Engineer: The target is a bacterial DUF4280 domain-containing protein.

Target sequence: MANYLTTTSTILCPHGGRANLLTSNTKVFANGSPILLASDIHTVIGCPFTLPNGKPSPCIRIEWSAGSTQTSANSRAPLLKNSIGKCYNAENAIQGVAIIANSQMKASAL

Starting nanobody sequence, numbered sequentially along the chain: QVQLQESGGGLVQPGGSLRLSCAASGSTSSIIQMGWYRQVPGKERELVATITYNGRTYFADSARGRFTISRGNAKNTVYLQMNNLKPEDTAVYYCWSVSYSRYGKITWGQGTQVTVSS

Structure prediction before any mutation:
């Protein structure tokens, strides 16, 4: 039931690439793990995405919306299960909305 | 440039089923992902399900096992089949799409109301 995302969450691009969940936050924890911040940029590895024309176009990073609800100028806002992550390729094109999987998805995503 | 139109919402009793449709029009050849979010009044949107142009799907925990997502023949329409509906599924369901281009864009539909009550 925790709403916060942490370094132990599972976050994927829509094509199966996995996000590396580093955070600059050293102080705030949920269930024993550091929470992720909207200002974090999460690299993506293993994305096999190919455009419809056949050109390889892997996602390489996720950038998060700053959120419009409370502290849009504050980059330390926590990431939540309802956060929207934009997945980008190396040309800075948006290629999809990130998948925020739960702990059961982490166990089954082998 | 892309427009999305949801349909299929309505009032249903607990345990019932609904099938939502989302039809894309306009510049649809660049659509690479579609999906559904829902919004309970007073809360932010939450992911329900997604599908990519080549058929890869994901579901939120609240939907897994009860909902399925599929694409129509022309691949410009996405369907959300919702079975065994519960009162907590009551929300506005929004279709969305991602179009690839150098100006890549996320487009949202206007939403369709689903109400589950006895």

Analyst: All structures and binding outcomes here are computed predictions, not measurements.

Engineer: The first round is T52D/I106R. The binder's Thr52, in CDR2, rests on target Pro14, and its Ile106, in CDR3, lies against target Lys86 and Val97. What consequence does this have for binding?

Analyst: Predicted binding becomes far weaker, and no reliable placement emerges. Both swaps put charge where an uncharged side chain met hydrocarbon, and the arginine may also repel target Lys86. Either could be responsible. The starting design remains the current lead.

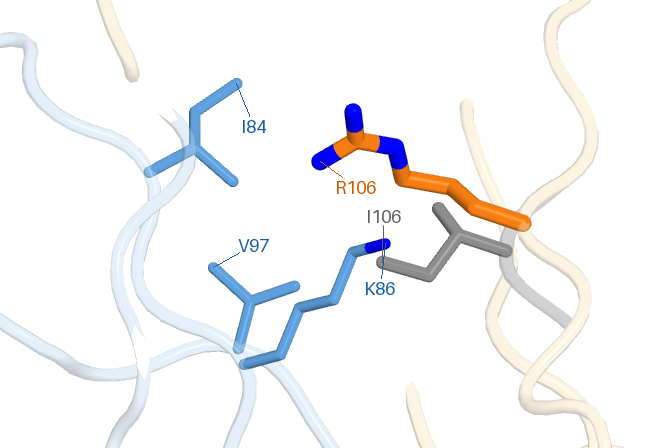
I106R beside target Ile84, Lys86 and Val97, with the old side chain gray, the new one orange and target residues blue. In every panel, a dashed line is a polar contact in that particular model; the discussion ignores those that don't recur across predictions.

Engineer: Val98 in the binder's CDR3 sits against target Gln95 and Gly96. If we make V98D, do we lose affinity?

Analyst: Yes, predicted affinity falls sharply, leaving the binder's position uncertain. Glycine exposes the target's backbone to close packing, and burying a carboxylate there probably costs too much in lost hydration.

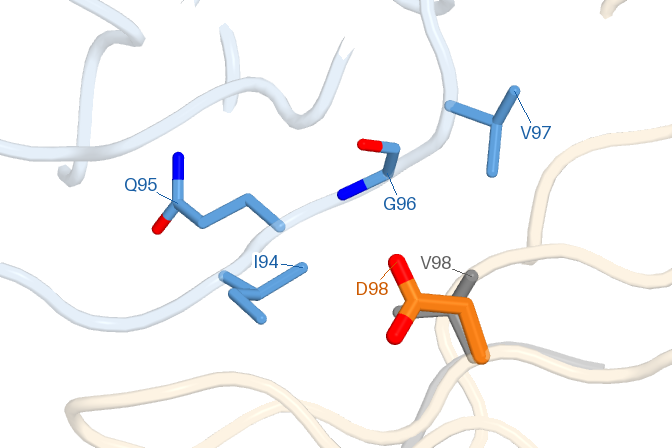
V98D laid onto the earlier design's pose, with target Ile94, Gln95, Gly96 and Val97.

Engineer: The binder's Ser101, also in CDR3, only grazes target Ala93. Does S101T tend to improve or spoil binding?

Analyst: It seems to do neither in the prediction, so we keep serine. Threonine finds no lasting contact, though binder Gln33 now reaches target Gly96. The extra methyl apparently has nothing to fill.

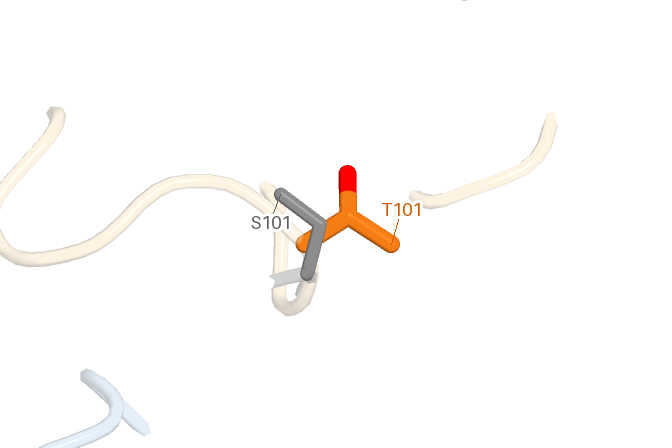
S101T, with no target residue close enough to be drawn.

Engineer: How would T52D/Y58H change the interaction? In the binder's CDR2, Thr52 touches target Pro14, and Tyr58 covers target Ile99 and Met105.

Analyst: It would weaken it, by the prediction. The aspartate merely skims target Pro14 and His15, while the histidine holds Ile99 but loses Met105. Both offer less nonpolar contact, so the blame can't be divided.

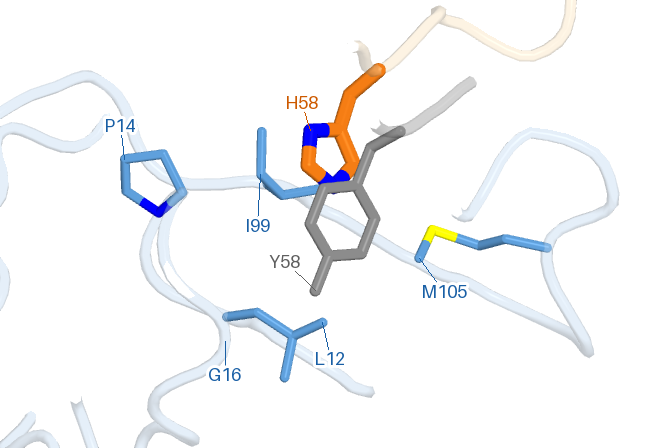
Y58H among target Leu12, Pro14, Gly16, Ile99 and Met105.

Engineer: Tyr53 in the binder's CDR2 lies against target Phe49 and Pro52 and hydrogen-bonds to the backbone of Thr50. What does Y53N do to binding?

Analyst: Binding is predicted to become much weaker, with no trustworthy arrangement of the complex. Asparagine can form hydrogen bonds, but it likely lacks the reach and broad ring that this target loop calls for.

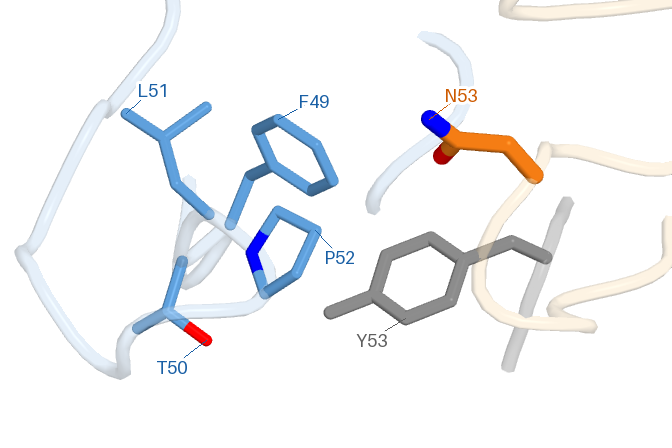
Y53N beside target Phe49, Thr50, Leu51 and Pro52.

Engineer: Gln33 in the binder's CDR1 touches target Pro14 and hydrogen-bonds to the backbone of target Val97. Does Q33A cost us affinity?

Analyst: Yes, a great deal is expected to go, and the binder has no dependable placement. Glutamine appears to bridge separate stretches of the target, which alanine is too short to do and has no polar group for.

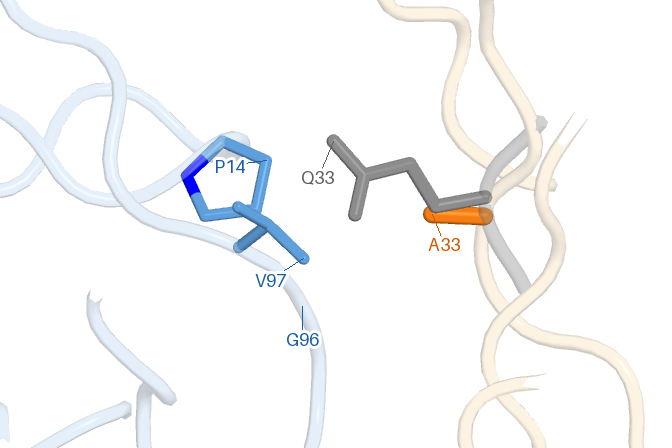
Q33A with target Pro14, Gly96 and Val97.

Engineer: Is I32L/T52N likely to help or harm? The binder's Ile32, in CDR1, meets target Phe49, Pro52 and Gln95, and its Thr52 meets target Pro14.

Analyst: Neither, as predicted binding stays about level, and we carry neither swap forward. Leucine keeps those contacts and adds target Leu51. Asparagine hydrogen-bonds to the backbone of target Pro14, and binder Ser101 gains a backbone bond with target Ile94. New contacts need not bring a net benefit.

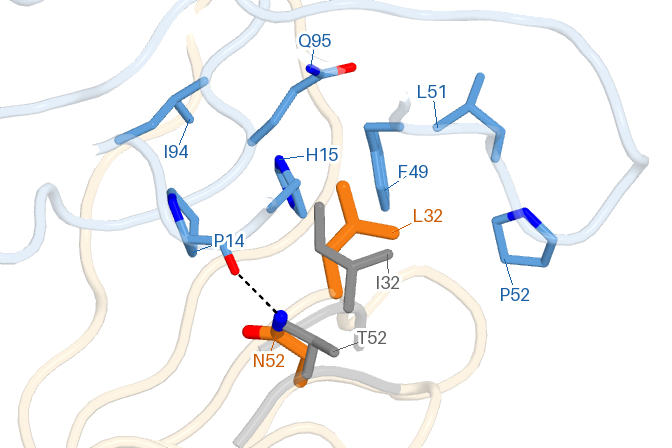
I32L/T52N near target Pro14, His15, Phe49, Leu51, Pro52 and Gln95.

Engineer: In the binder's CDR3, Trp96 leans on target Val97, while Tyr103 has no consistent partner. How would W96M/Y103R affect the interaction?

Analyst: The prediction says it would strengthen it, and this becomes the current lead. Methionine still meets target Val97, and arginine just brushes target Ile94. Those contacts don't explain the gain, and neither swap can take the credit alone.

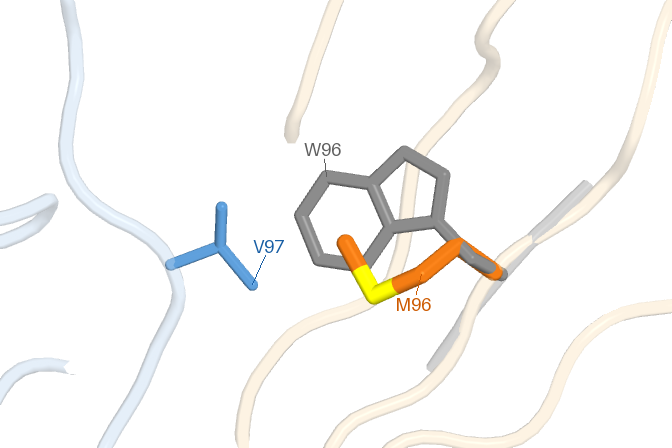
W96M next to target Val97.

Engineer: What follows from I106L? The binder's Ile106 still lies against target Lys86 and Val97.

Analyst: Predicted binding becomes stronger, so leucine joins the current lead. It packs against target Val97, and the surroundings readjust. Binder Val98 reaches target Ile94, and binder Glu44 and Arg56 bond to the target backbone at Ser68 and Pro14, respectively. Binder Glu44 leaves target Asn82, and binder Thr52 leaves Pro14. Moving the side chain's branch outward may let the surfaces settle together better.

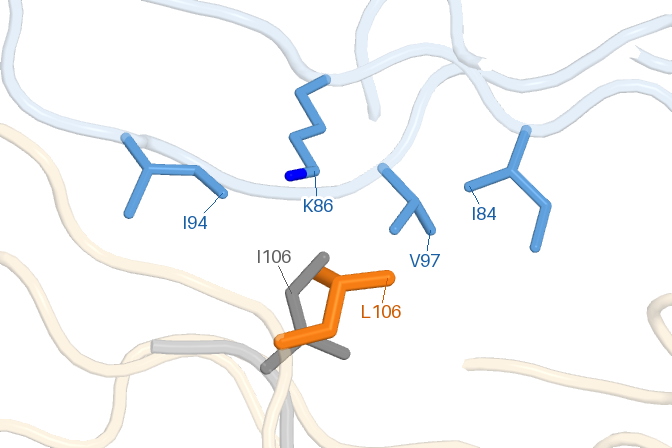
I106L with target Ile84, Lys86, Ile94 and Val97.

Engineer: The binder's Val98 now sits against target Ile94 and Gly96. Do we lose affinity with V98H?

Analyst: Yes, predicted affinity drops steeply, and no convincing complex forms. Histidine is bulkier and more polar than valine. Together with the aspartate result, that suggests a snug site suited to a small nonpolar group.

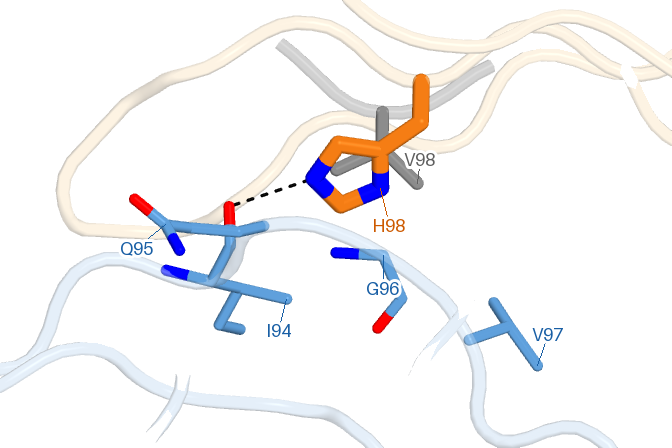
V98H against target Ile94, Gln95, Gly96 and Val97.

Engineer: The binder's Gln33 touches target Pro14 and Gly96 and bonds to the Val97 backbone. Does Q33D improve or spoil binding?

Analyst: It tends to spoil it in the prediction. Aspartate bonds to target His15 in place of those contacts. Binder Glu44 and Asp61 also lose their bonds to target Ser68 and Asn102, respectively. Like alanine, aspartate probably falls short of the backbone that glutamine reaches.

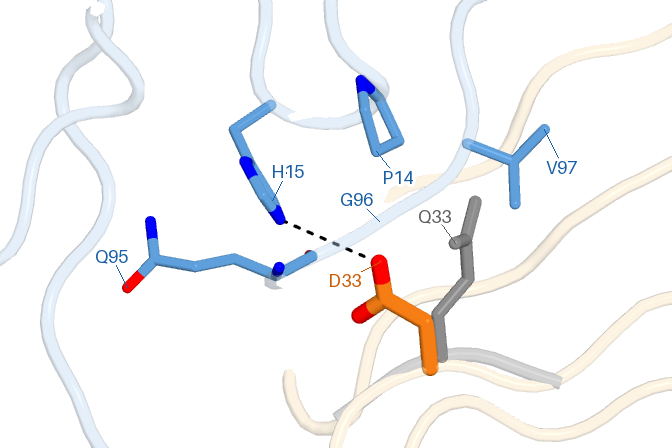
Q33D near target Pro14, His15, Gln95, Gly96 and Val97.

Engineer: How would Y53N change things in the current lead? Here the binder's Tyr53 covers target Phe49, Leu51 and Pro52 and bonds to the backbone of Thr50 and Leu51.

Analyst: It would greatly weaken the modelled interaction. Asparagine keeps only a glancing touch on target Phe49. Binder Tyr58 picks up target Ala101, and the backbone of binder Gly104 bonds to target Lys86, but these evidently can't replace the tyrosine's hold.

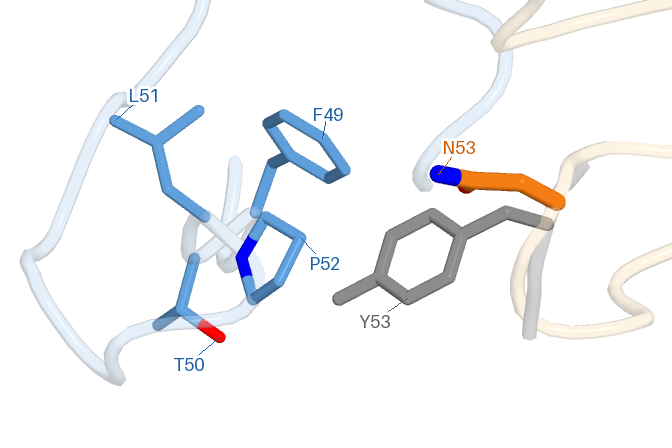
Y53N at the target loop of Phe49, Thr50, Leu51 and Pro52.

Engineer: In the binder's CDR3, Gly104 hardly meets target Ile94, and Leu106 rests on target Val97. What is the consequence of G104D/L106F?

Analyst: Binding is predicted to become weaker, even though aspartate forms a salt bridge with target Lys86 and a hydrogen bond with Tyr88. Phenylalanine loses target Val97 and only skims Ile84, while binder Glu44 and Arg56 lose their bonds to the target backbone. The ring may fit poorly, or the loop may need glycine's flexibility.

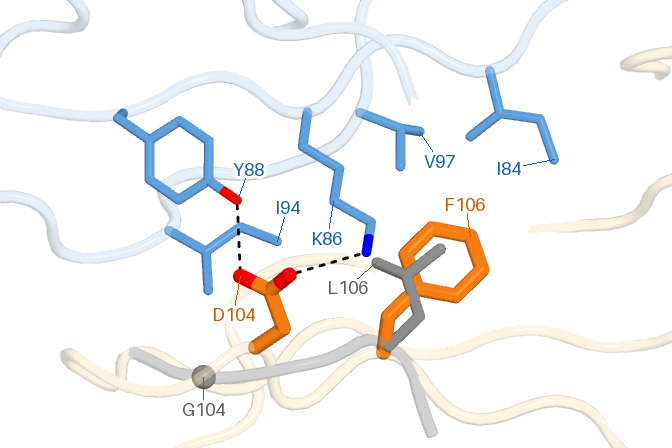
G104D/L106F with target Ile84, Lys86, Tyr88, Ile94 and Val97.

Engineer: Take Y53D/G55P/Y58H/R102L. The binder's Tyr53 grips the target's Phe49 to Pro52 loop, and its Tyr58 touches target Ile99 and bonds to the Ile100 backbone. Its Gly55, in CDR2, grazes target Ser108 to Leu110, and its Arg102, in CDR3, grazes target Glu91 to Ala93. Does affinity suffer?

Analyst: Yes, the predicted loss is large. Aspartate and proline make no stable contact, histidine keeps target Ile99 without the bond, and leucine stays as marginal as arginine. Given the Y53N results, losing Tyr53 could be enough, though the other swaps may contribute.

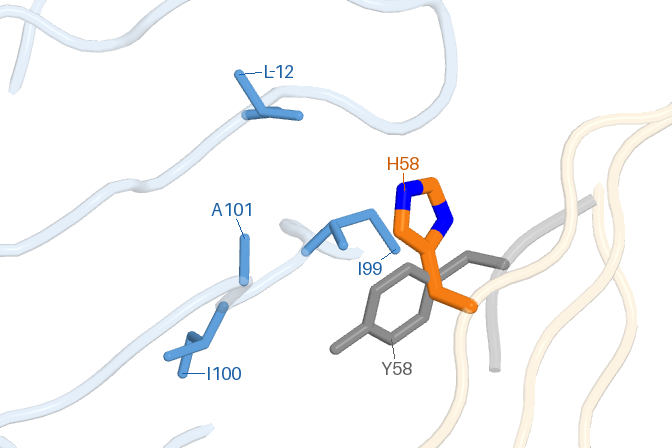
Y58H with target Leu12, Ile99, Ile100 and Ala101.

Engineer: Next is I32F/M96L/Y100F/R103L. The binder's Ile32 meets target Phe49, Pro52 and Gln95, its Met96 meets target Val97, and its Arg103 brushes target Asn92. Its Tyr100, in CDR3, lies on target Leu51 and Ala93 and bonds to Asn89. Do these tend to help or harm?

Analyst: They are predicted to harm binding badly. Both phenylalanines pack against the target, but the one at 100 has no hydroxyl for target Asn89. Binder Leu96 nearly loses target Val97, Leu103 has no regular partner, and binder Tyr53 stops packing on target Leu51. Crowding and the missing bond are both plausible causes, with no swap isolated.

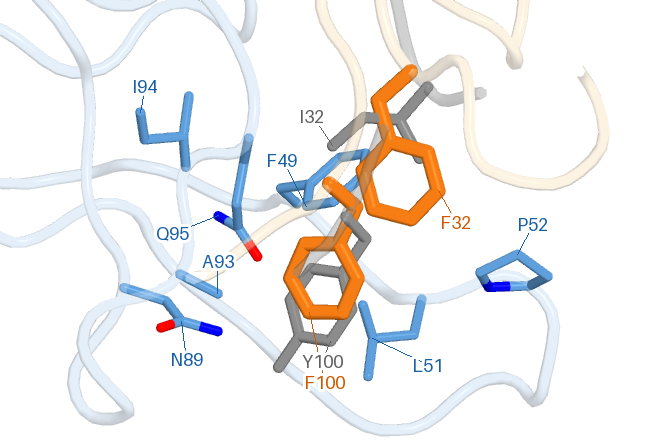
I32F/Y100F among target Phe49, Leu51, Pro52, Asn89, Ala93 and Gln95.

Engineer: How would I32V/G55N/R56M/R102Y alter the interaction? The binder's Ile32 still meets target Phe49, Pro52 and Gln95. Its Gly55 and Arg102 make only their glancing contacts. Its Arg56, in CDR2, touches target His15 and Ala107 and bonds to the Pro14 backbone.

Analyst: It would strengthen it in the prediction, and all these swaps enter the current lead. Valine keeps target Phe49 and Gln95, asparagine has no firm contact, methionine rests on target His15, and tyrosine packs against target Asn92. Binder Arg103 now forms a salt bridge with target Glu63, despite the like charge of target Arg61 nearby. Better seating of CDR3 may be the reason, but the credit belongs to the set.

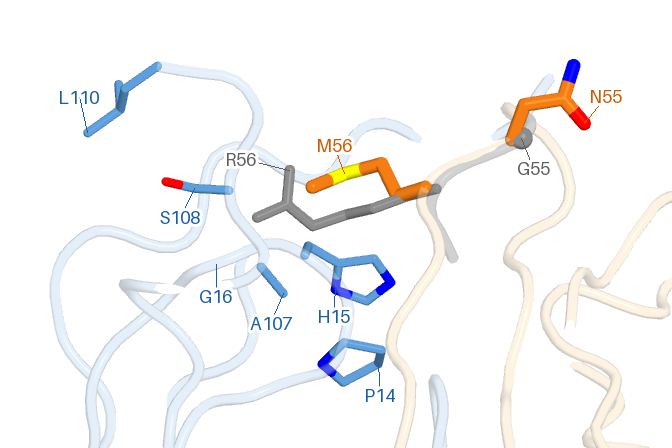
G55N/R56M near target Pro14, His15, Gly16, Ala107, Ser108 and Leu110.

Engineer: The binder's Ser101 now makes a backbone-to-backbone hydrogen bond with target Ile94. What does S101D mean for binding?

Analyst: Predicted binding becomes weaker. That bond survives, but binder Tyr102 leaves target Asn92, and binder Arg103 loses its salt bridge to target Glu63. Since neutral threonine made little difference earlier, the charge may be what disturbs the neighbouring residues.

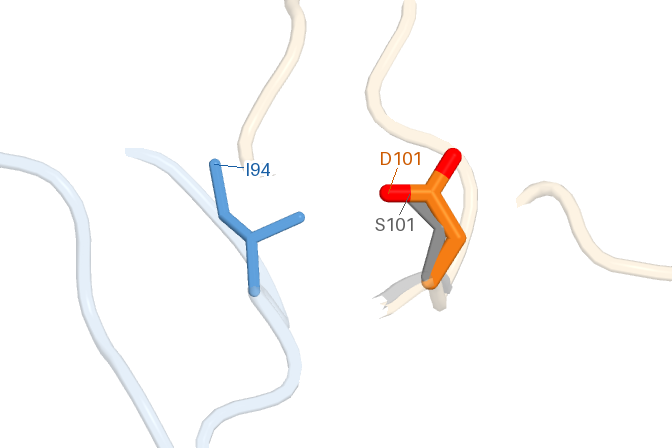
S101D beside target Ile94.

Engineer: The binder's Tyr58 now lies against target Pro14 and Ile99. If we make Y58W, do we lose affinity?

Analyst: No, predicted affinity is about the same, and tyrosine stays. Tryptophan holds target Ile99 but not Pro14. There seems to be room for a larger ring, without any reward for it.

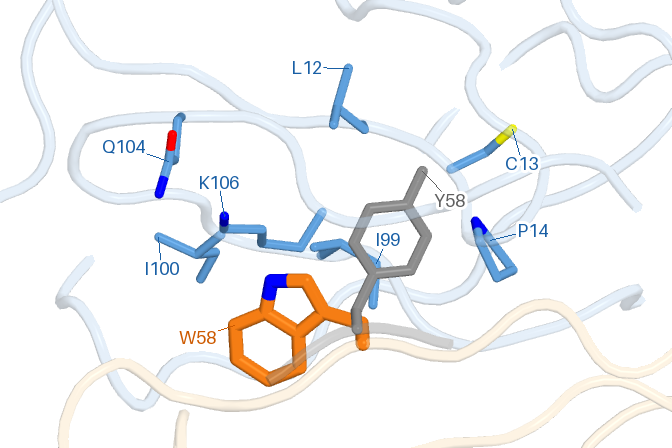
Y58W with target Leu12, Cys13, Pro14, Ile99, Ile100, Gln104 and Lys106.

Engineer: Would Y53I/Y102E improve or spoil binding? The binder's Tyr53 packs and bonds along the target's Phe49 to Pro52 loop, and its Tyr102 rests on target Asn92.

Analyst: It is predicted to spoil it severely, and the binder shifts position. Isoleucine retains only target Phe49, and glutamate finds no lasting partner. Binder Val32, Tyr37 and Met96 lose target Phe49, Ile84 and Val97, respectively. Hydrophobicity alone may be insufficient at 53, although the glutamate could share the blame.

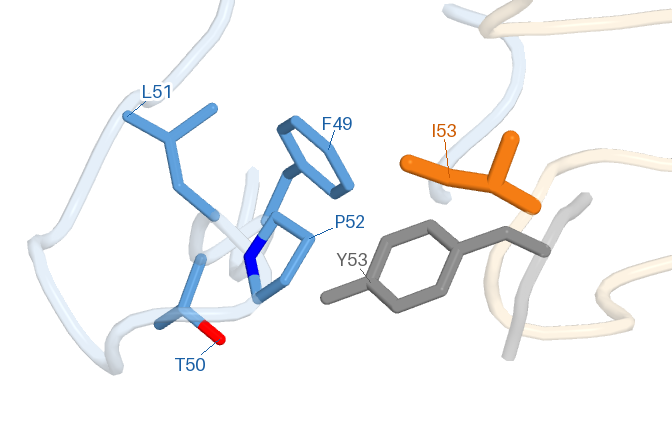
Y53I with target Phe49, Thr50, Leu51 and Pro52.

Engineer: Which design comes out best overall?

Analyst: The one carrying I32V/G55N/R56M/W96M/R102Y/Y103R/I106L. It is predicted to bind far better than the start, with a confidently modelled interface.

Final sequence: QVQLQESGGGLVQPGGSLRLSCAASGSTSSIVQMGWYRQVPGKERELVATITYNNMTYFADSARGRFTISRGNAKNTVYLQMNNLKPEDTAVYYCMSVSYSYRGKLTWGQGTQVTVSS

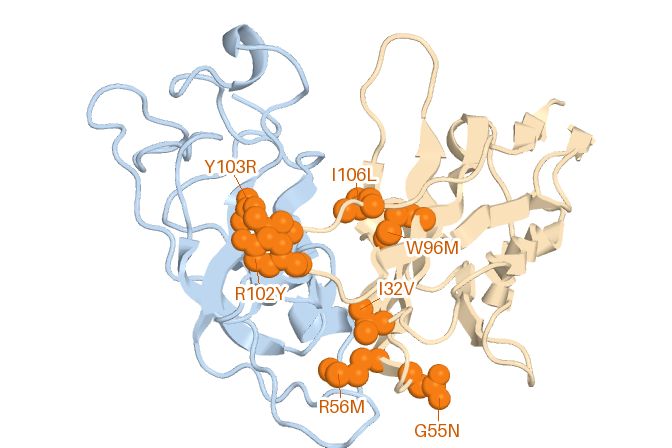
The whole final complex, with the target pale blue, the binder pale orange and side chains that differ from the start as orange spheres.

Engineer: So what does this target want from a binder?

Analyst: The predictions favor keeping three binder residues above all. Tyr53 supplies a ring and hydrogen bonding for the target's Phe49 to Pro52 loop. Gln33 supplies a long, neutral amide between target Pro14 and the Val97 backbone. Val98 supplies a compact nonpolar group against target Ile94 to Gly96.

Around them, the predictions favor binder Leu106 and Met96 on target Val97, a modest aliphatic residue at 32 by target Phe49, and tyrosine or tryptophan at 58 over target Ile99. Binder 101 suits a small neutral side chain. The best design also uses Met56 on target His15, Tyr100 bonded to target Asn89, Tyr102 on target Asn92 and Arg103 paired with target Glu63, though their individual worth is untested.

The predictions argue against shortening binder 33, removing the tyrosine at 53, making 98 polar or charged, and putting aspartate at 101. With less certainty, because other swaps came along, they disfavor aspartate at 52, histidine at 58, and arginine or phenylalanine at 106. A new salt bridge or extra packing does not appear to compensate for disturbing the central contacts.